Mutating a minibinder against a RelE/ParE family toxin

Target, a type II toxin-antitoxin system RelE/ParE family toxin: MRIFKNAWFERFARKQKIRDEMLREAVRRAERGLIDADLGGGVIKQRVARPGQGRAGGYRTLILYCQRHRAFFVYGFAKNQQANISDEEEAAFKKAARHVLKLTDEQLYALILKGQFSEVEHDGETVS

Starting binder: QSAFLEQILFFIYRFLKRNSSDEKDPLDAMQNWKNLFQIIFELEEKKKKKKKKKKKKKKKKKK

Structure prediction before any mutation:
């Protein structure tokens, strides 16, 4: 499983001090079938817990997700915001997911070089 | 100008704007999605050209 952030989410995570370990934990839960909301088409909603905040104090994220392959964090917001999504908005994210989740390794590498995605490291040695 | 891309961006922008109190943030996010898809479509076109070239080469071997 490889994990990525789009350019917007990378800045969001930096501003909110969301560490990569928190993102890895959210994806590990999804890999075990613990998904907060599955919208279909590879689009999931997933909470990202904060240390010392519990589940109610975390962030909510949208992930373009393919089990045992790739996860792309593309949007996030604080717990106090309503996360209402219309059928049309849902369909747009599903259309985006179809293109993003079918990227080849070569295509994904090119997008990373152009700054469109960044990869979340899997190794525990990246923990401060 | 792809009608497909414009439709995706419109609804993603609408979602972002409704869920943000800062008008600048939804615009920045939408621009990132636009840039992303422009590059994706370019990469998909390159893949199609490469696949078409392989198919043409296979036809020449059929002699």
């Amino acid at each position: 499983m490889r994990i990525f952030k789009n350019a917007w989410f990378e800045r969001f995570a930096r501003k909110q001090k969301i560490r990569d370990e928190m993102l890895r934990e959210a994806v590990r839960r999804a890999e075990r079938g613990l998904i907060d909301a599955d919208l279909g088409g590879g689009v999931i909603k997933q909470r990202v817990a904060r240390p010392g905040q519990g589940r109610a104090g975390g962030y909510r994220t949208l992930i373009l997700y393919c089990q045992r392959h790739r996860a792309f964090f593309v949007y996030g917001f604080a717990k106090n915001q309503q996360a209402n999504i219309s059928d049309e908005e849902e369909a747009a994210f599903k259309k985006a997911a179809r293109h993003v989740l079918k990227l080849t390794d070569e295509q994904l590498y090119a997008l990373i070089l152009k700054g469109q995605f960044s990869e979340v490291e899997h190794d525990g040695e990246t923990v401060s | 100008q792809s009608a497909f891309l414009e439709q995706i961006l419109f609804f993603i922008y609408r979602f972002l704007k409704r869920n943000s109190s800062d008008e600048k943030d939804p615009l920045d996010a939408m621009q990132n999605w636009k840039n992303l898809f422009q590059i994706i479509f370019e990469l998909e076109e390159k893949k199609k050209k490469k696949k078409k070239k392989k198919k043409k080469k296979k036809k020449k071997k059929k002699k």

Every structure and every effect on binding described here was computed by a prediction model, and none was measured.

The first variant was p.Ile12Leu, in the binder's first helix, where the isoleucine rested against the target's Phe93. It scored about level with the starting design, which remained the running best. Leucine kept the contact, although the binder's Trp33 lost its own with Phe93. The two similarly sized aliphatic side chains seemed interchangeable here.

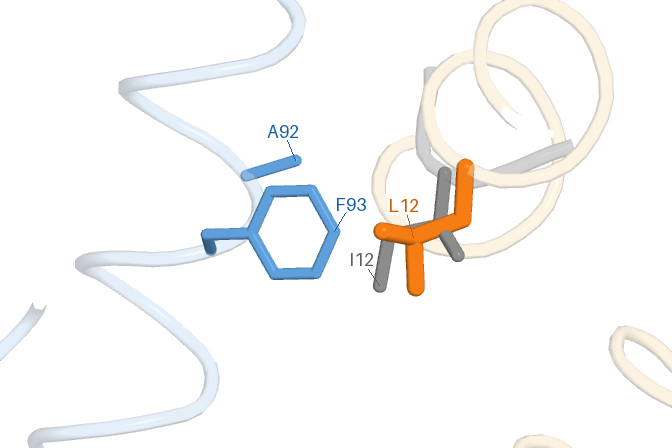
p.Ile12Leu beside target Ala92 and Phe93, with the old side chain in gray, the new one in orange and target residues in blue. In every panel, a dashed line is a polar contact in that particular model; some don't hold up in repeat predictions, and the text doesn't count them.

Further along that helix, p.Arg18His replaced an arginine that formed a salt bridge with the target's Glu89 and a hydrogen bond to its Asn84 backbone. Predicted binding was essentially unchanged, and the arginine stayed. The shorter, mostly uncharged histidine made no lasting contact, suggesting that these polar interactions contributed little overall.

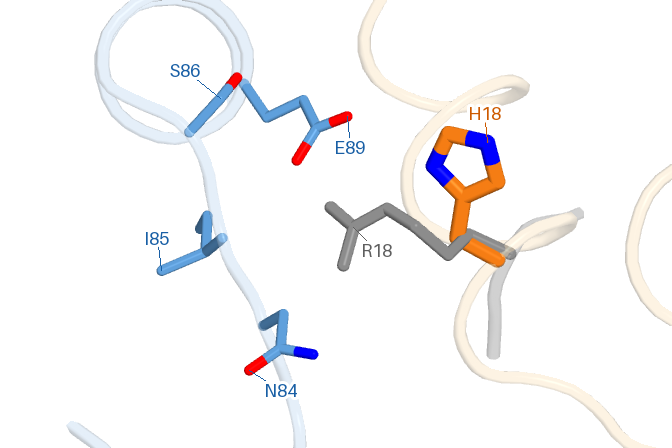
p.Arg18His with target Asn84, Ile85, Ser86 and Glu89.

In the second helix came p.Asn32Ser + p.Leu36Ala. Asn32 only grazed the target's Ala7, Trp8, Arg11 and Gln116, while Leu36 lay against its Leu111, Gln116 and Phe117. The pair made no real difference in silico and was set aside. Serine hydrogen-bonded to Arg11, and alanine kept a backbone hydrogen bond and packing with Gln116 but lost the hydrophobic partners. Either both changes were minor or they offset each other.

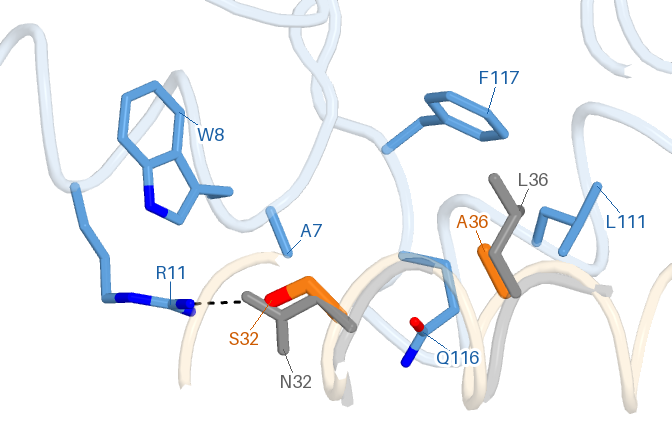
p.Asn32Ser + p.Leu36Ala with target Ala7, Trp8, Arg11, Leu111, Gln116 and Phe117.

The variant p.Phe4Gln + p.Leu43Ile altered both helices. Phe4 leaned on the target's Lys95 and His99, and Leu43 on its Gln107, Ala110 and Leu111. The model rated it much like the running best, so neither mutation was kept. Glutamine found no steady partner and isoleucine retained only Gln107, which suggested that the lost packing was dispensable.

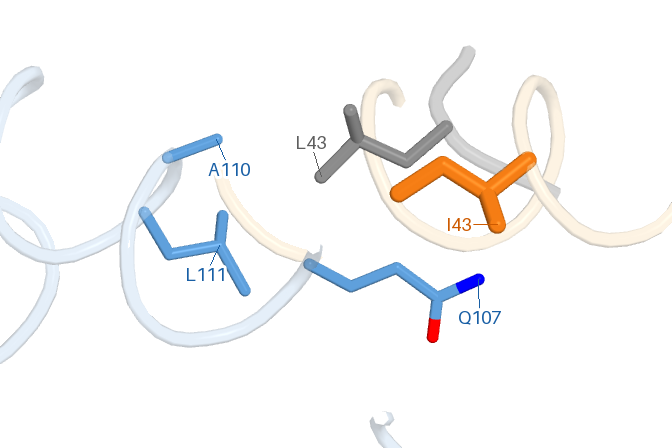
p.Leu43Ile with target Gln107, Ala110 and Leu111.

Next, p.Asn32Ser + p.Phe37Leu combined the same serine substitution with replacement of a ring that sat against the target's Ala96 and His99. This gave a predicted gain and became the running best. Ser32 again hydrogen-bonded to the target's Arg11, while Leu37 just brushed Ala96. The new bond may have helped, or the smaller residue may have let the helix settle, but neither mutation was tested alone.

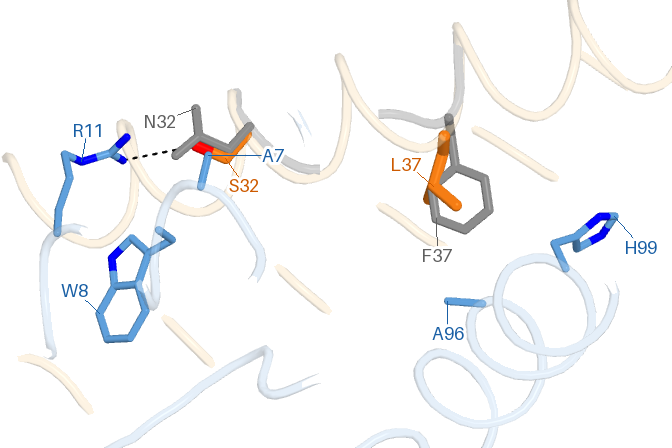
p.Asn32Ser + p.Phe37Leu with target Ala7, Trp8, Arg11, Ala96 and His99.

In p.Leu16His + p.Asn35Phe, rings replaced a first-helix leucine that contacted the target's Tyr75 and a second-helix asparagine that skimmed its Gln116. The modelled interaction held steady, and the pair was dropped. His16 reached the target's Trp8 as well as Tyr75, and Phe35 rested on Gln116. Binder residues 19, 29 and 36 each lost a contact, perhaps cancelling any benefit.

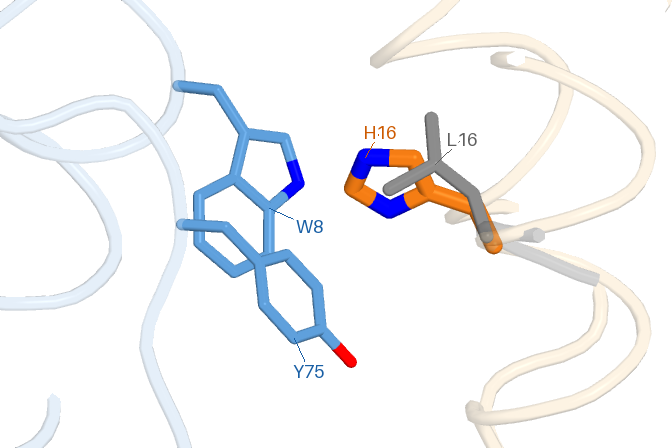
p.Leu16His with target Trp8 and Tyr75.

The mutation p.Ile39Asp put a charge in the second helix, where isoleucine touched the target's Leu111, Lys114 and Gln116. By the model, this variant was about as likely to bind as the running best, which stood. Aspartate formed a salt bridge with Lys114 and a hydrogen bond with Gln116, apparently an even trade for the hydrophobic packing.

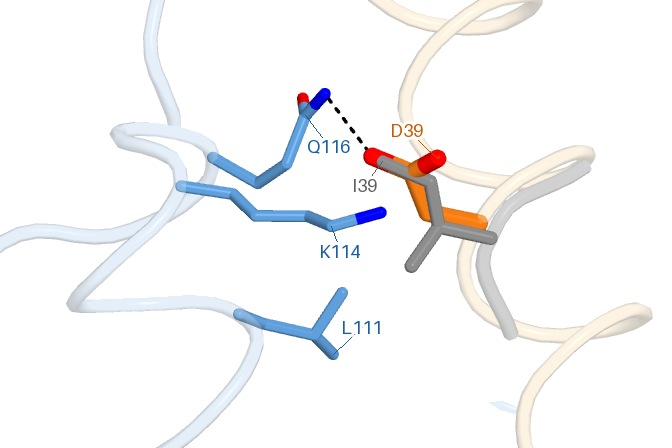
p.Ile39Asp with target Leu111, Lys114 and Gln116.

With p.Ile8Lys, a charge went into the first helix, replacing an isoleucine that lay along the target's Lys95. The result was a large predicted loss, and Ile8 was retained. The new lysine contacted the target's Ala92 instead. Isoleucine can pack against the hydrocarbon stem of Lys95, whereas lysine probably brought like charges together and was costly to bury.

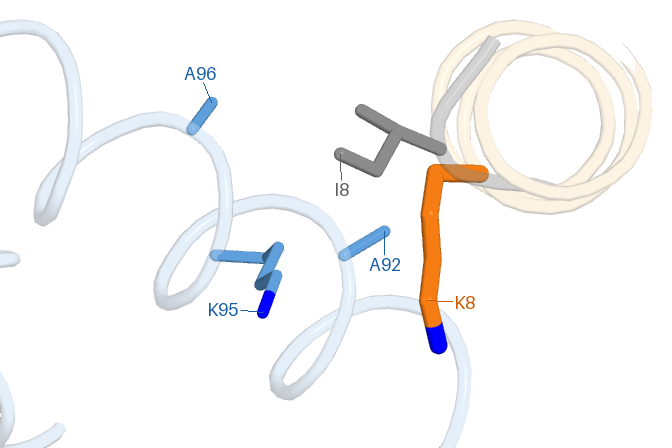
p.Ile8Lys with target Ala92, Lys95 and Ala96.

Then p.Ala29Trp enlarged a second-helix residue that sat against the target's Trp8. It underperformed the running best in silico and was discarded. The indole touched the target's Trp8, Tyr75 and Phe93 and hydrogen-bonded to its Val74 backbone, so the added contacts did not explain the result. Such a bulky group may have crowded a spot suited to alanine.

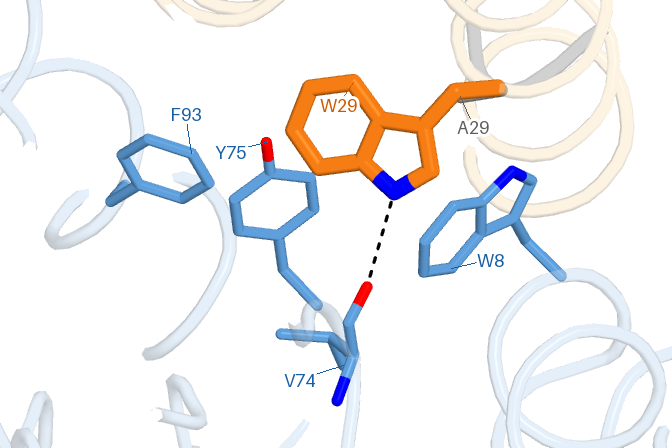
p.Ala29Trp with target Trp8, Val74, Tyr75 and Phe93.

The single mutation p.Leu16Phe returned to the leucine beside the target's Tyr75. The modelled interaction got stronger, making this the running best. Phenylalanine contacted both Tyr75 and the target's Trp8, and the binder's Asn19 picked up the Asn84 backbone hydrogen bond that Arg18 lost. A nonpolar ring probably suited this aromatic patch. Histidine had reached the same partners without a gain, but it is more polar and had come with another mutation.

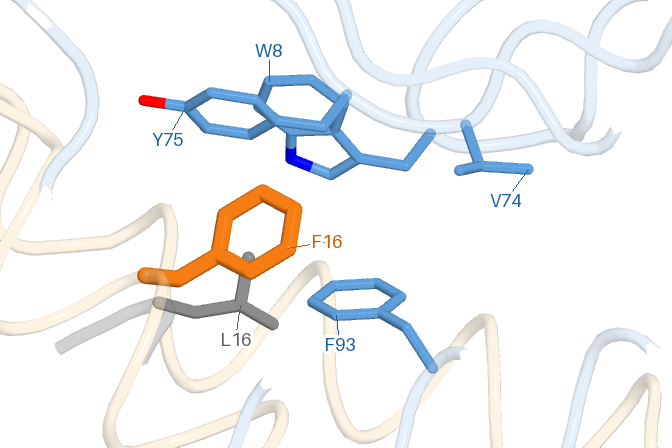
p.Leu16Phe with target Trp8, Val74, Tyr75 and Phe93.

The same substitution in the second helix, p.Leu43Phe, replaced a leucine that now touched the target's Gln107 and Leu111. It scored below the running best and was not kept. The ring found no new partners, while the binder's distant Phe15 and Asn19 lost packing on the target's Ala83 and Asn84, respectively. Since isoleucine had been tolerated, the extra bulk may have nudged the binder out of position.

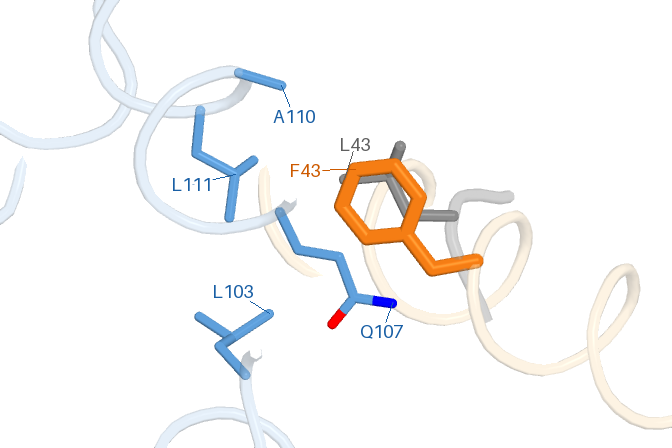
p.Leu43Phe with target Leu103, Gln107, Ala110 and Leu111.

Now on its own, p.Leu36Ala trimmed the leucine that packed against the target's Leu111 and Phe117 and made a backbone hydrogen bond to its Gln116. This variant outperformed the running best in silico and replaced it. Alanine kept only the backbone bond, but the binder's Trp33 exchanged the target's Phe93 for Leu64 and Val100, and the binder's Asp25 regained a hydrogen bond to Trp8. The smaller residue may have let the helix reseat. Because it had brought no gain alongside Ser32 earlier, the benefit seemed to depend on Leu37, Phe16 or both.

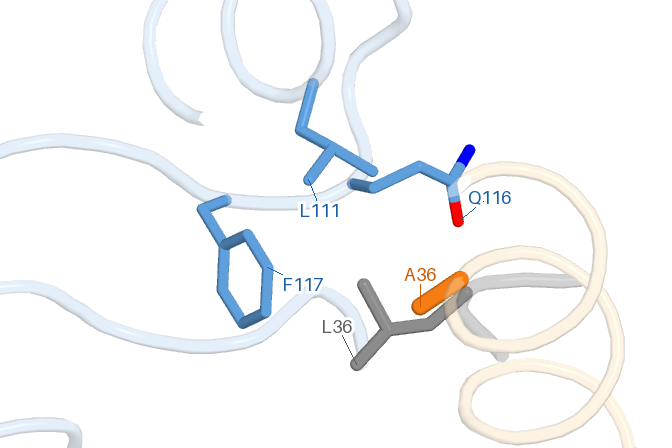
p.Leu36Ala with target Leu111, Gln116 and Phe117.

In the first helix, p.Phe11Tyr added a hydroxyl to a ring lying on the target's Glu88 and Glu89. There was neither a predicted gain nor a loss, so phenylalanine stayed. Tyrosine packed on the same residues without adding a hydrogen bond, and the binder's Arg14 lost its salt bridge to Glu88. The hydroxyl evidently offered little.

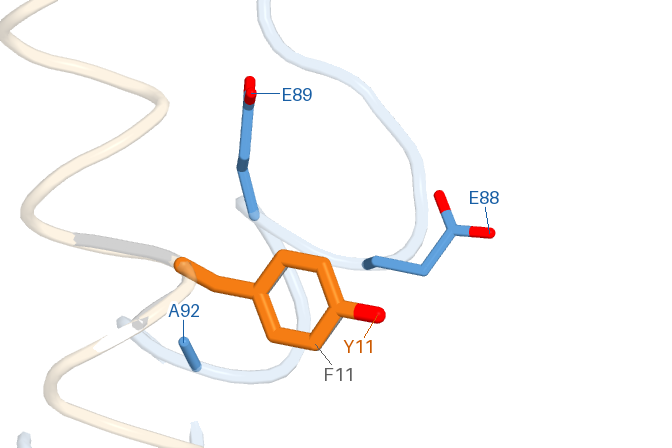
p.Phe11Tyr with target Glu88, Glu89 and Ala92.

The variant p.Phe16Ile exchanged the ring touching the target's Trp8 and Tyr75 for a beta-branched side chain. It scored far below the running best and was rejected. Isoleucine reached only Tyr75, and the binder's Asn19 lost its contacts with the target's Tyr75 and Asn84. The ring had probably both bridged the aromatic residues and held the end of the first helix in place.

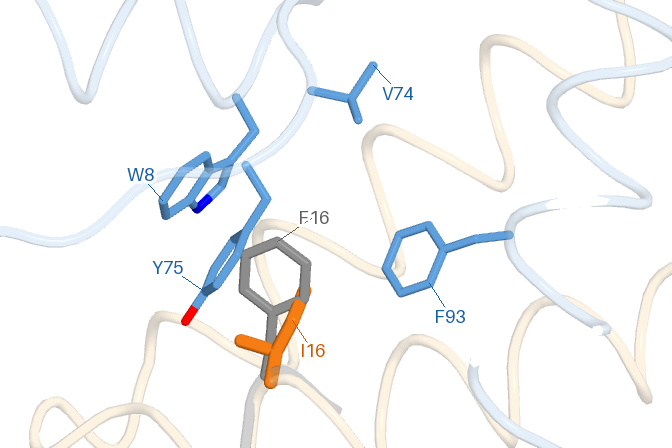
p.Phe16Ile with target Trp8, Val74, Tyr75 and Phe93.

In p.Phe4Glu + p.Arg18Lys, the outgoing phenylalanine rested on the target's Lys95 and His99, and the arginine paired with its Glu89. Predicted binding stayed about the same, and neither mutation was carried forward. Glu4 hydrogen-bonded to His99, while Lys18 kept the salt bridge and engaged the target's Asn84. As before, both positions appeared permissive.

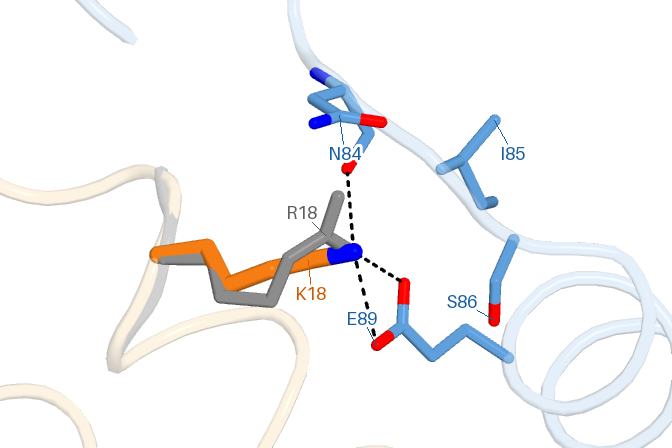
p.Arg18Lys with target Asn84, Ile85, Ser86 and Glu89.

The pair p.Phe16Leu + p.Ser21Pro removed the ring against the target's Trp8 and Tyr75 and changed a loop serine that scarcely reached its Phe77. By the model, this variant was much less likely to bind, and the running best stood. Leu16 touched only Tyr75, the binder's Asn19 lost its packing there, and Pro21 met the target's Gln81. Losing the ring fitted the earlier results at position 16, though a proline-stiffened loop could also have contributed.

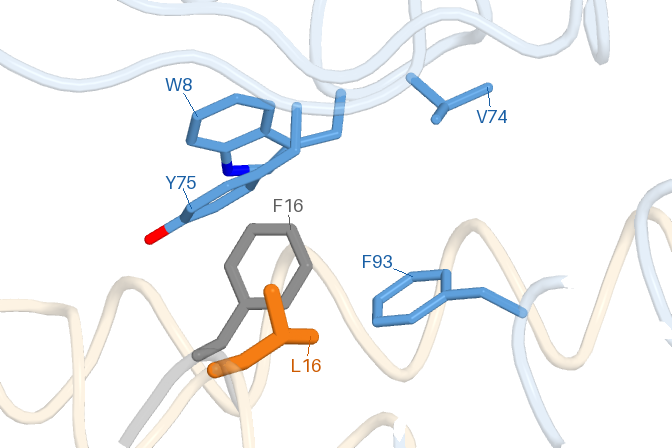
p.Phe16Leu with target Trp8, Val74, Tyr75 and Phe93.

The best design overall carried p.Leu16Phe + p.Asn32Ser + p.Leu36Ala + p.Phe37Leu. It scored far above the starting binder, and its interface was predicted with confidence.

Final binder: QSAFLEQILFFIYRFFKRNSSDEKDPLDAMQSWKNALQIIFELEEKKKKKKKKKKKKKKKKKK

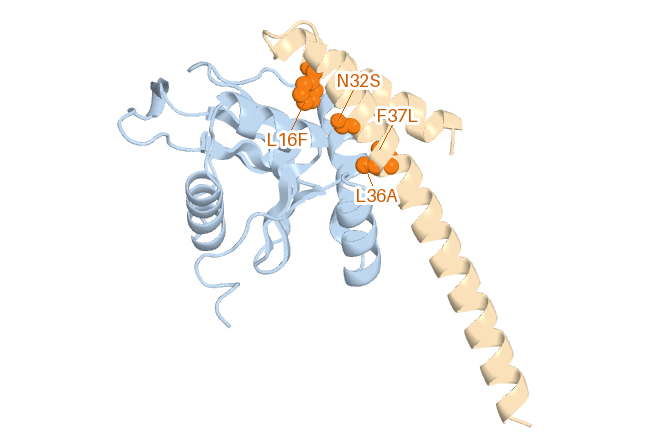
The final complex, with the target in pale blue, the binder in pale orange and the side chains that differ from the start as orange spheres.

For this target, the predictions favor a first helix with phenylalanine at position 16, spanning the target's Trp8 and Tyr75, and hydrophobic isoleucine at 8, beside its Lys95. Position 12 accepts isoleucine or leucine against the target's Phe93, and position 11 either phenylalanine or tyrosine. The binder's Phe15 and Trp33 cover hydrophobic target surface and its Arg14 pairs with Glu88 and Glu89, although none of the three was mutated.

On the second helix, the predictions favor modest side chains: alanine at 29, an aliphatic residue at 43, and serine at 32 together with leucine at 37, with alanine at 36 helping once the other retained mutations are present. Binder positions 4, 18 and 39 tolerate polar or charged residues. By the model, the things to avoid are lysine at 8, an aliphatic replacement for the ring at 16, and bulky aromatics at 29 or 43.